# Shaping a minibinder against YlbF

The target was the cell fate regulator YlbF (YheA/YmcA/DUF963 family) from Oscillospiraceae.

Target sequence: MNVIELTRQLGKAIQEDERYKKYEAACALNDTDTEIQNEIGKFNQMRQDLSVEMRKPDKDADRLTTLDHDIKELYEKIMAMPKMVEYNEAKADIDALMKSVYYILQQSANGEDPETCPAQAPSGCSGSCSTCGGCG

Starting minibinder: NPDNEDELWDEFLRLLQRLIRMIVEQRSNGGARSEDDEEIERLIELFMAMLDMLWERFESRRQ

In silico complex, binder last:
């Protein structure tokens, strides 16, 4: 079996992975949630209000301060909504999987043994100390 | 991905808060420094670009 055929099988395995399925389901739930979409609409309105105020020659600093406070509060509300929390967690999981897939492929192309190399890049001391020029 | 959205959001908020402080300080100092005006305008352009990027990320979730 050649490299391309194996890569197509890998792509299929990714789509069958529970991390991928959870992410796709979370996307669908967010796209159809009326409250989430309404709150995103409010964010768009505040975005437009910020843009308008910031382009004025006589910018109102008190209004900008209020918009800063309000847009931060709205963003935090949106990101705390259960379906948004689930989406962000699912996205993080699939991203971590893909990072590991890419890393093993990269190490293989660099001559490392794909069966024994780590599934992810070393972090902390190895990334800043010994591997990049003397890990402290 | 969520890490990129969080970083962009944090940088956007820092830039907005910096712009507000610069606008307030400029008005307190009489508003007469052309170098500050040029810096503020540069930062506003960056702010607008970041705001567009934030919005596009919200919309592109459907894709």
């Amino acid at each position: 079996m050649n490299v391309i055929e194996l890569t197509r099988q890998l792509g299929k395995a990714i789509q069958e992975d529970e991390r991928y399925k959870k992410y796709e389901a979370a996307c669908a739930l967010n796209d159809t949630d009326t409250e989430i979409q309404n709150e995103i609409g409010k964010f768009n309105q505040m975005r437009q209000d910020l843009s308008v105020e910031m382009r004025k020659p006589d910018k109102d600093a008190d209004r900008l301060t209020t918009l800063d406070h309000d847009i931060k509060e709205l963003y935090e509300k949106i990101m705390a909504m259960p379906k948004m929390v689930e989406y962000n967690e699912a996205k993080a999981d699939i991203d971590a999987l893909m990072k590991s897939v890419y890393y093993i492929l990269q190490q293989s192309a660099n001559g490392e043994d794909p069966e024994t190399c780590p599934a992810q890049a070393p972090s902390g001391c190895s990334g800043s100390c010994s591997t990049c020029g003397g890990c402290g | 991905n969520p890490d990129n959205e969080d970083e962009l959001w944090d940088e956007f908020l820092r830039l907005l808060q910096r712009l507000i402080r610069m606008i307030v300080e400029q008005r307190s100092n009489g508003g007469a420094r052309s170098e500050d005006d040029e810096e503020i305008e540069r930062l506003i352009e960056l702010f607008m670009a970041m705001l567009d990027m934030l919005w596009e990320r919200f919309e592109s979730r459907r894709q």

Every structure and binding outcome described here was computed, not measured.

## Around the target's M54

The first design carried L19->F, I44->V and R62->G, and its predicted complex was looser than that of the starting binder, which remained the current lead. On the binder's first helix, F19 kept leucine's contact with target M54 and also reached K59 and L64. V44 still lay against target M54, and loop position 62 still only grazed the target. Elsewhere, binder R27 lost its hydrogen bond to the backbone of target K59, and binder F47 left target L50, losses that may have outweighed the ring's extra reach.

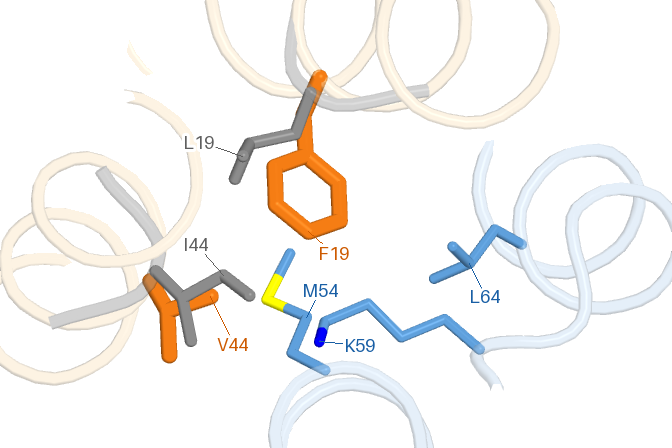
L19->F and I44->V near target M54, K59 and L64, with old side chains in gray, new ones in orange and target residues in blue. Here and below, any dashes link polar atoms that lie close in one sampled model; only those that persist from model to model count as bonds in the text.

The M48->L variant was predicted to bind more tightly and became the current lead. On the second helix, methionine had touched target S51, M54 and R55, whereas leucine touched only S51 and R55. The contacts don't explain the gain, though a less flexible side chain may cost less to hold in place.

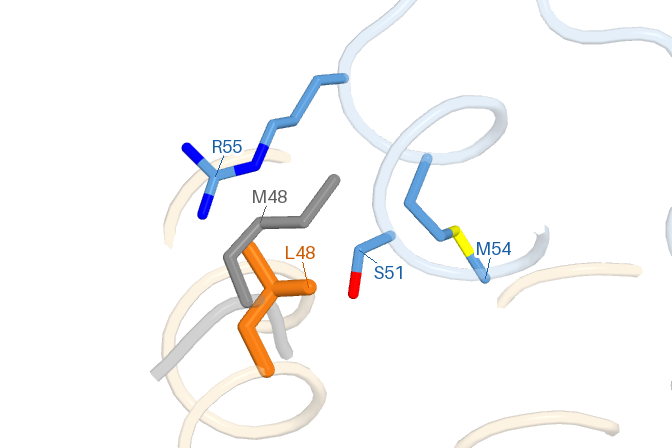
M48->L beside target S51, M54 and R55.

## From the target's L50 across to Y87

Next came D6->E, L16->F, R57->F and S60->H. Against the current lead, this design was modelled as the tighter binder, and all four mutations were kept. L16 had met target L50 and D68, and the larger F16 added M54, L64 and L67. Where R57 had only brushed target Y87, F57 settled against M79, M84 and Y87. In the loop, H60 replaced serine's glancing contacts by resting on target C27, N30 and Y87 and hydrogen bonding to that tyrosine. Position 6 made no lasting contact either way. The rings plausibly covered more of the target's hydrophobic surface, but no single mutation can take the credit.

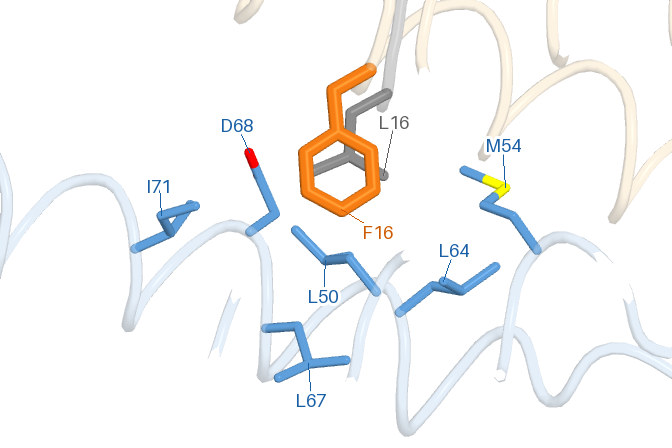
L16->F among target L50, M54, L64, L67, D68 and I71.

With R27->N, F47->T and W55->E, predicted binding went down, and the mutations were dropped. Position 27 stayed at the fringe. F47 had covered target L50 and M54, but the small, polar T47 only skimmed M54. E55 gave up tryptophan's contact with target I40 and formed a salt bridge with target R47, which apparently could not repay the lost packing.

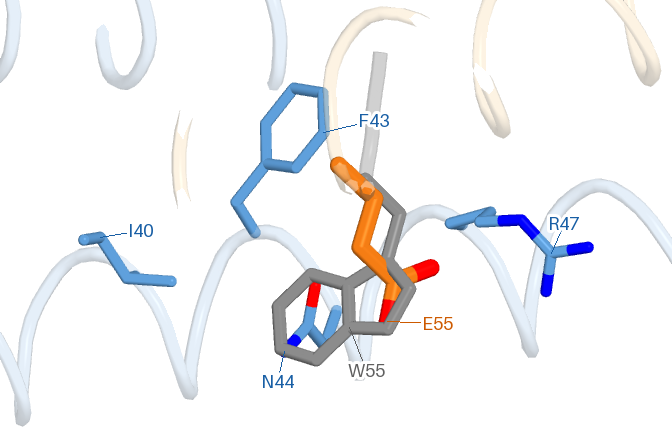
W55->E beside target I40, F43, N44 and R47.

The binder carrying W9->A, R33->T and R62->A fell far short of the current lead in predicted binding. W9 had spread across target I71, K72 and Y75, and alanine held none of them. A62 lost arginine's contact with target Y23 and its salt bridge to E24, while position 33 stayed clear of the interface. Either truncation could account for the drop.

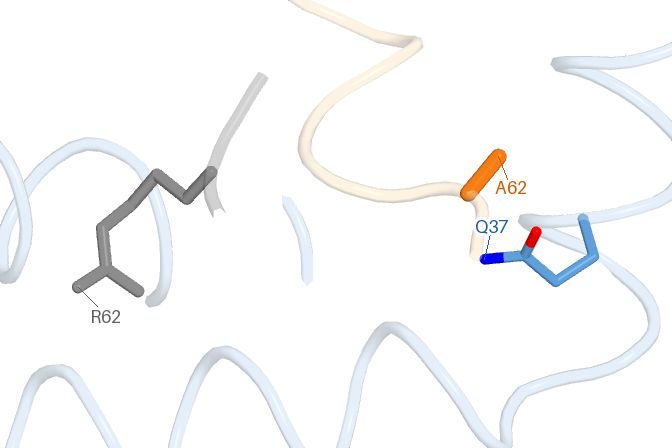
R62->A near target Q37, with the old binder laid onto the new pose.

## The rim and the hydrophobic face

Following E5->I, D10->E and E41->D, computed binding was enhanced, and this design became the current lead. E5 had leaned on target K91, while I5 only grazed Y75, M79 and N88. Positions 10 and 41 had no stable contacts before or after. The mutated residues explain little directly, but binder F57 gained a backbone hydrogen bond to target Y87 and a contact with N88, so a small shift in seating may have helped.

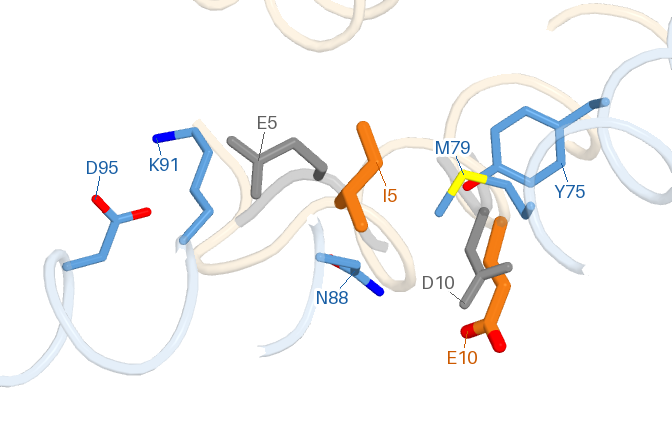
E5->I and D10->E with target Y75, M79, N88, K91 and D95.

The complex formed with I20->A, R33->T and F47->T was predicted to be far looser than the current lead's. A20 no longer reached target L64, and T47 kept target M54 but lost L50. Position 33 again made no steady contact. Shrinking two hydrophobic side chains on the same patch was the likely cause, although binder R62 also lost its salt bridge.

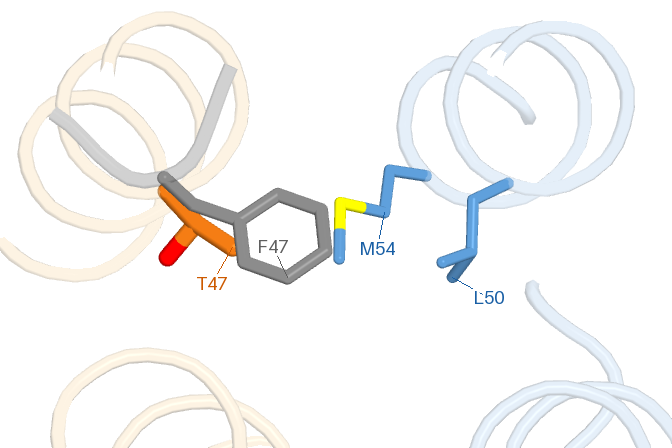
F47->T beside target L50 and M54.

The R21->E variant was expected to bind about as tightly as the current lead and was not kept. Neither side chain engaged the target from this spot on the first helix, which probably explains why reversing the charge mattered so little.

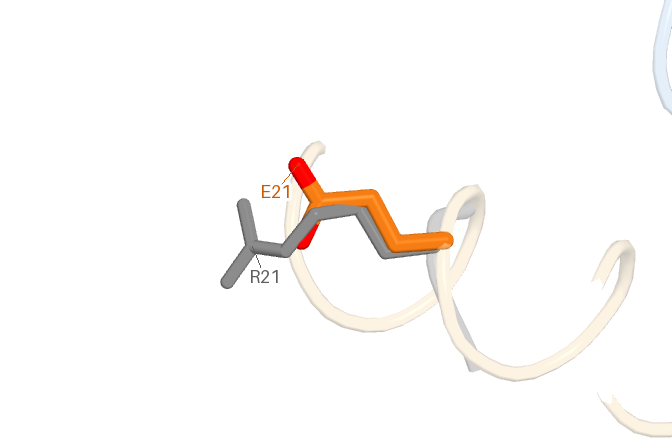
R21->E, with no target residue close enough to draw.

## The binder's aromatic residues and their neighbors

Another design combined F16->I, L19->V and F57->Y. Set against the current lead, it was the weaker predicted binder. I16 kept only target D68, giving up L50, M54, L64 and L67, while V19 still touched M54. Y57 gained a hydrogen bond to target N88 but lost M79. The lost hydrophobic coverage seems the likeliest reason, though the mutations were not tested separately.

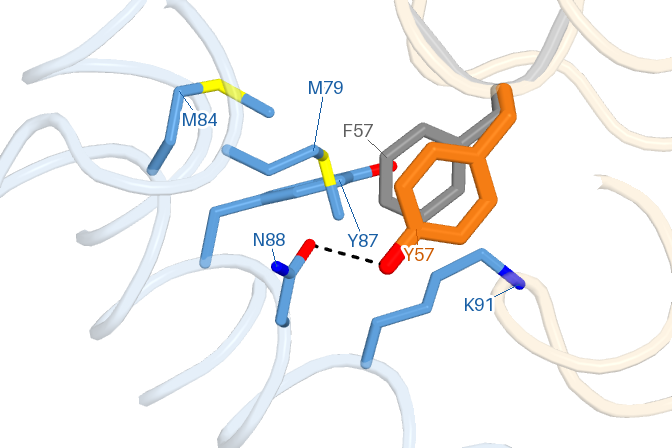
F57->Y among target M79, M84, Y87, N88 and K91.

With W55->V, modelled binding stayed about level, and the current lead kept its tryptophan. Valine held on to target N44 and R47 and traded I40 for F43, which binder W9 now touched as well. A large ring therefore appears unnecessary at position 55.

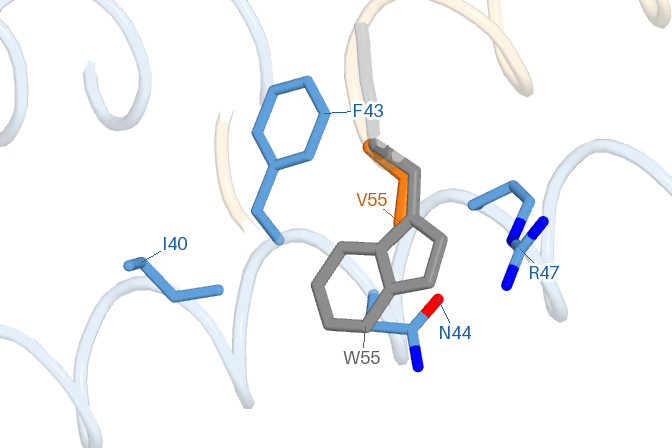
W55->V beside target I40, F43, N44 and R47.

A binder bearing L19->Y, I23->K, R27->A and L48->F was predicted to underperform the current lead by a wide margin. Y19 kept target M54, A27 lost arginine's faint contacts, and F48 extended from target S51 to M54 and R55. However, K23 put a positive charge beside target K59, where isoleucine had simply packed, and binder F16 lost target M54, L64 and L67. Charge repulsion and crowding by the new rings may both have contributed.

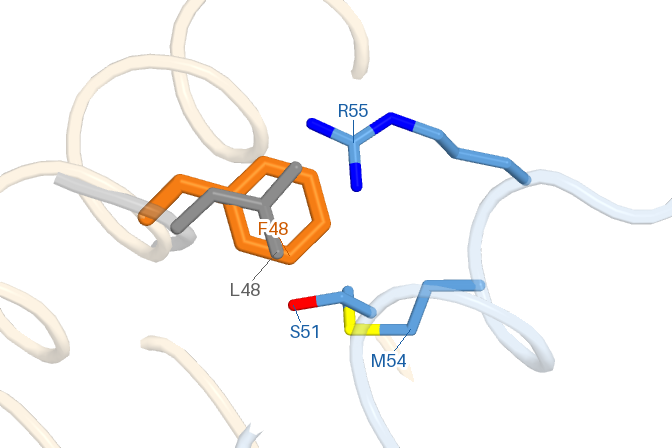
L48->F beside target S51, M54 and R55.

After L54->I, predicted binding was essentially unaltered, so the current lead stood. Isoleucine preserved this second-helix position's contact with target F43 and added Y75. Either isomer seems to suit that aromatic surface, and the added contact brought no clear benefit.

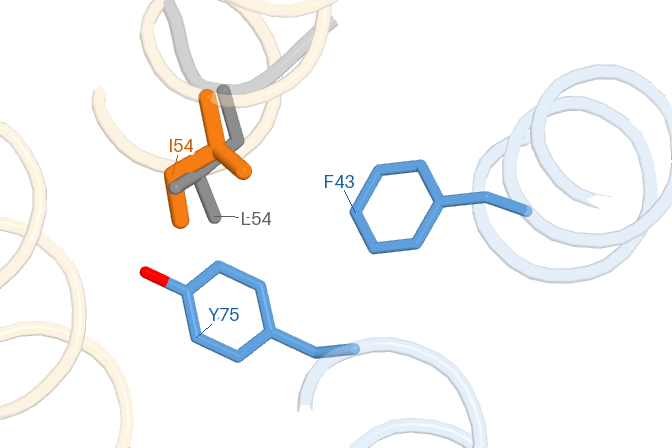
L54->I beside target F43 and Y75.

With F47->M, L48->D, W55->K and F57->L together, the modelled complex was far looser than the current lead's. D48 replaced leucine's packing with a hydrogen bond to target S51 and a salt bridge to R55. But M47 lost target L50, L57 lost target M79 and N88, and K55 left target I40 and placed a like charge near R47. New polar bonds again seemed unable to offset thinner packing, here perhaps compounded by repulsion.

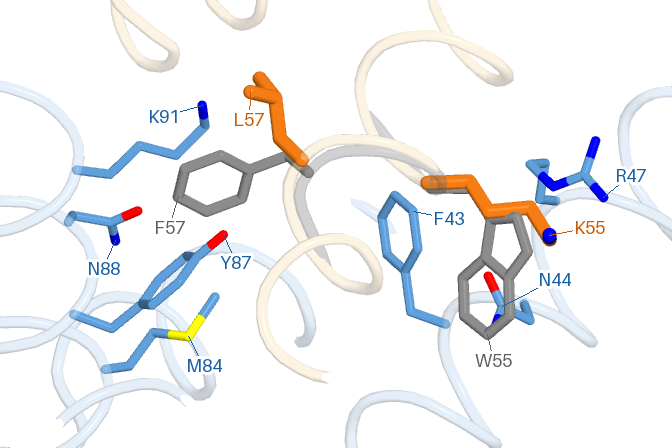
F57->L and W55->K with target F43, N44, R47, M84, Y87, N88 and K91.

## Between the target's K72 and R47

The L13->I variant bound about as tightly as the current lead in the predictions and was not carried forward. Leucine had only brushed target D68, while isoleucine rested against K72. This first-helix position appears to tolerate either shape.

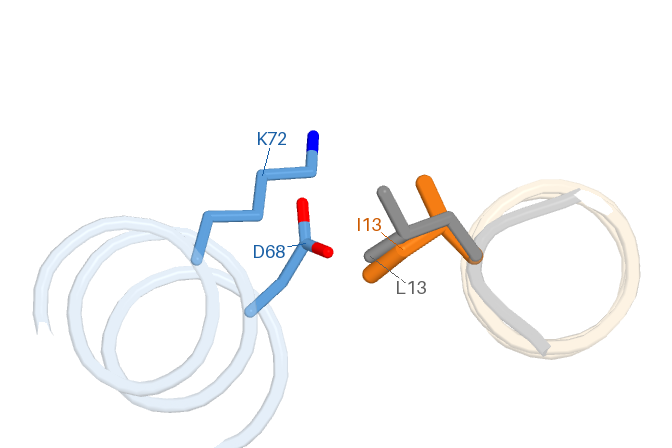
L13->I near target D68 and K72.

Then came F12->I, I23->V, L51->H and F57->V, which gave a far weaker predicted binder than the current lead. It could not be placed reliably on the target, so its new contacts are unknown. Previously, binder F12 had grazed target I71, I23 had met target K59, L51 had nestled among target F43, R47 and L50, and F57 had covered the patch around target Y87. A polar histidine at 51 and smaller side chains elsewhere may have loosened several regions at once.

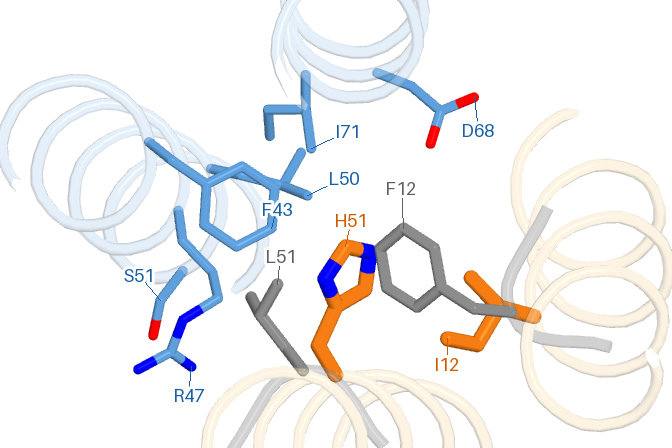
L51->H and F12->I with target F43, R47, L50, S51, D68 and I71.

With F12->A, R27->K, L51->G and R62->L, computed binding fell sharply below the current lead's. A12 lost a marginal contact, K27 hydrogen bonded to the backbone of target K59, and L62 exchanged the salt bridge to target E24 for contacts with Q37 and I40. G51 gave up target F43 and L50 and scarcely reached R47. Glycine leaves a gap and tends to destabilize helices, making it a plausible but unproven cause.

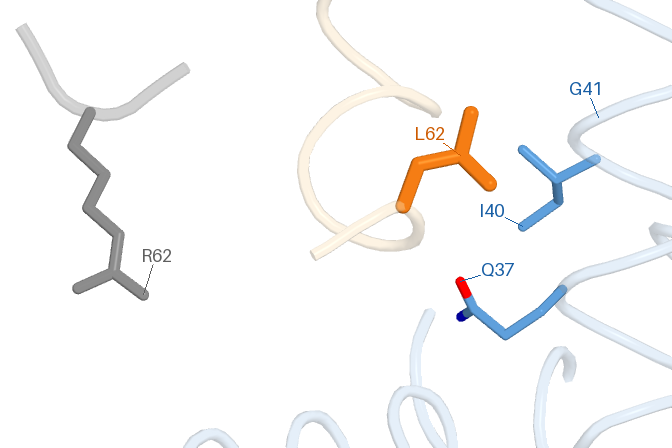
R62->L near target Q37, I40 and G41, with the old binder laid onto the new pose.

The design carrying W9->L, F47->T, W55->E and R62->A trailed far behind the current lead in predicted binding. L9 kept target Y75 but lost I71 and K72, and neither T47 nor A62 held on to the target. E55 again paired with target R47, apparently too little to make up for so much lost contact.

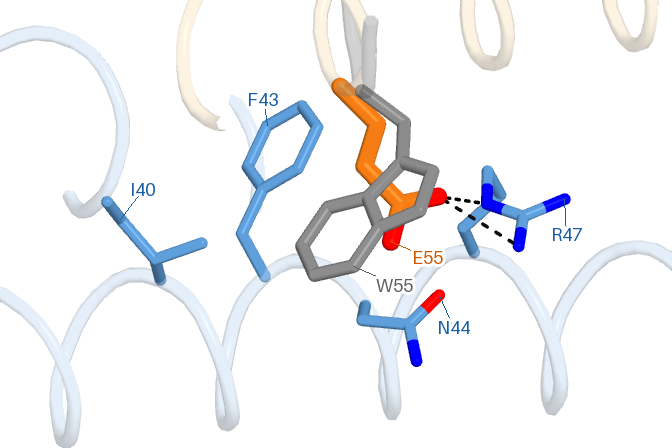
W55->E with target I40, F43, N44 and R47.

## The interface as a whole

The best design overall carried E5->I, D6->E, D10->E, L16->F, E41->D, M48->L, R57->F and S60->H. It was predicted to bind far better than the starting binder, with a confidently modelled interface.

Final sequence: NPDNIEELWEEFLRLFQRLIRMIVEQRSNGGARSEDDEEIDRLIELFLAMLDMLWEFFEHRRQ

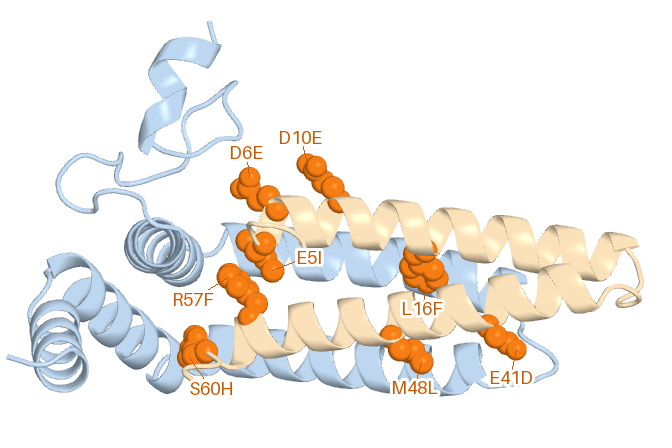
The final complex, with the target in pale blue, the binder in pale orange and side chains that differ from the start as orange spheres.

The predictions favor a broad hydrophobic face across both binder helices. On the first, that means large aromatics: W9 against target I71, K72 and Y75, and F16 against target L50, M54, L64 and L67, supported by the binder's aliphatic L19, I20 and I23. On the second, they favor F47 over target L50 and M54, leucine at 48, aliphatic residues at 51 and 54 against target F43, and F57 and F58 around target M79. Binder position 55 accepts valine as well as tryptophan. Polar contacts complete the interface: binder D52 pairs with target R47, binder H60 with target D31 and Y87, and binder R62 with target E24.

The predictions argue against shrinking binder positions 9, 16, 20, 47, 51 or 57, putting positive charges at 23 or 55 beside target K59 or R47, and trading hydrophobic coverage for a salt bridge. These warnings come from designs with several mutations, so the overall pattern is firmer than the verdict on any one position.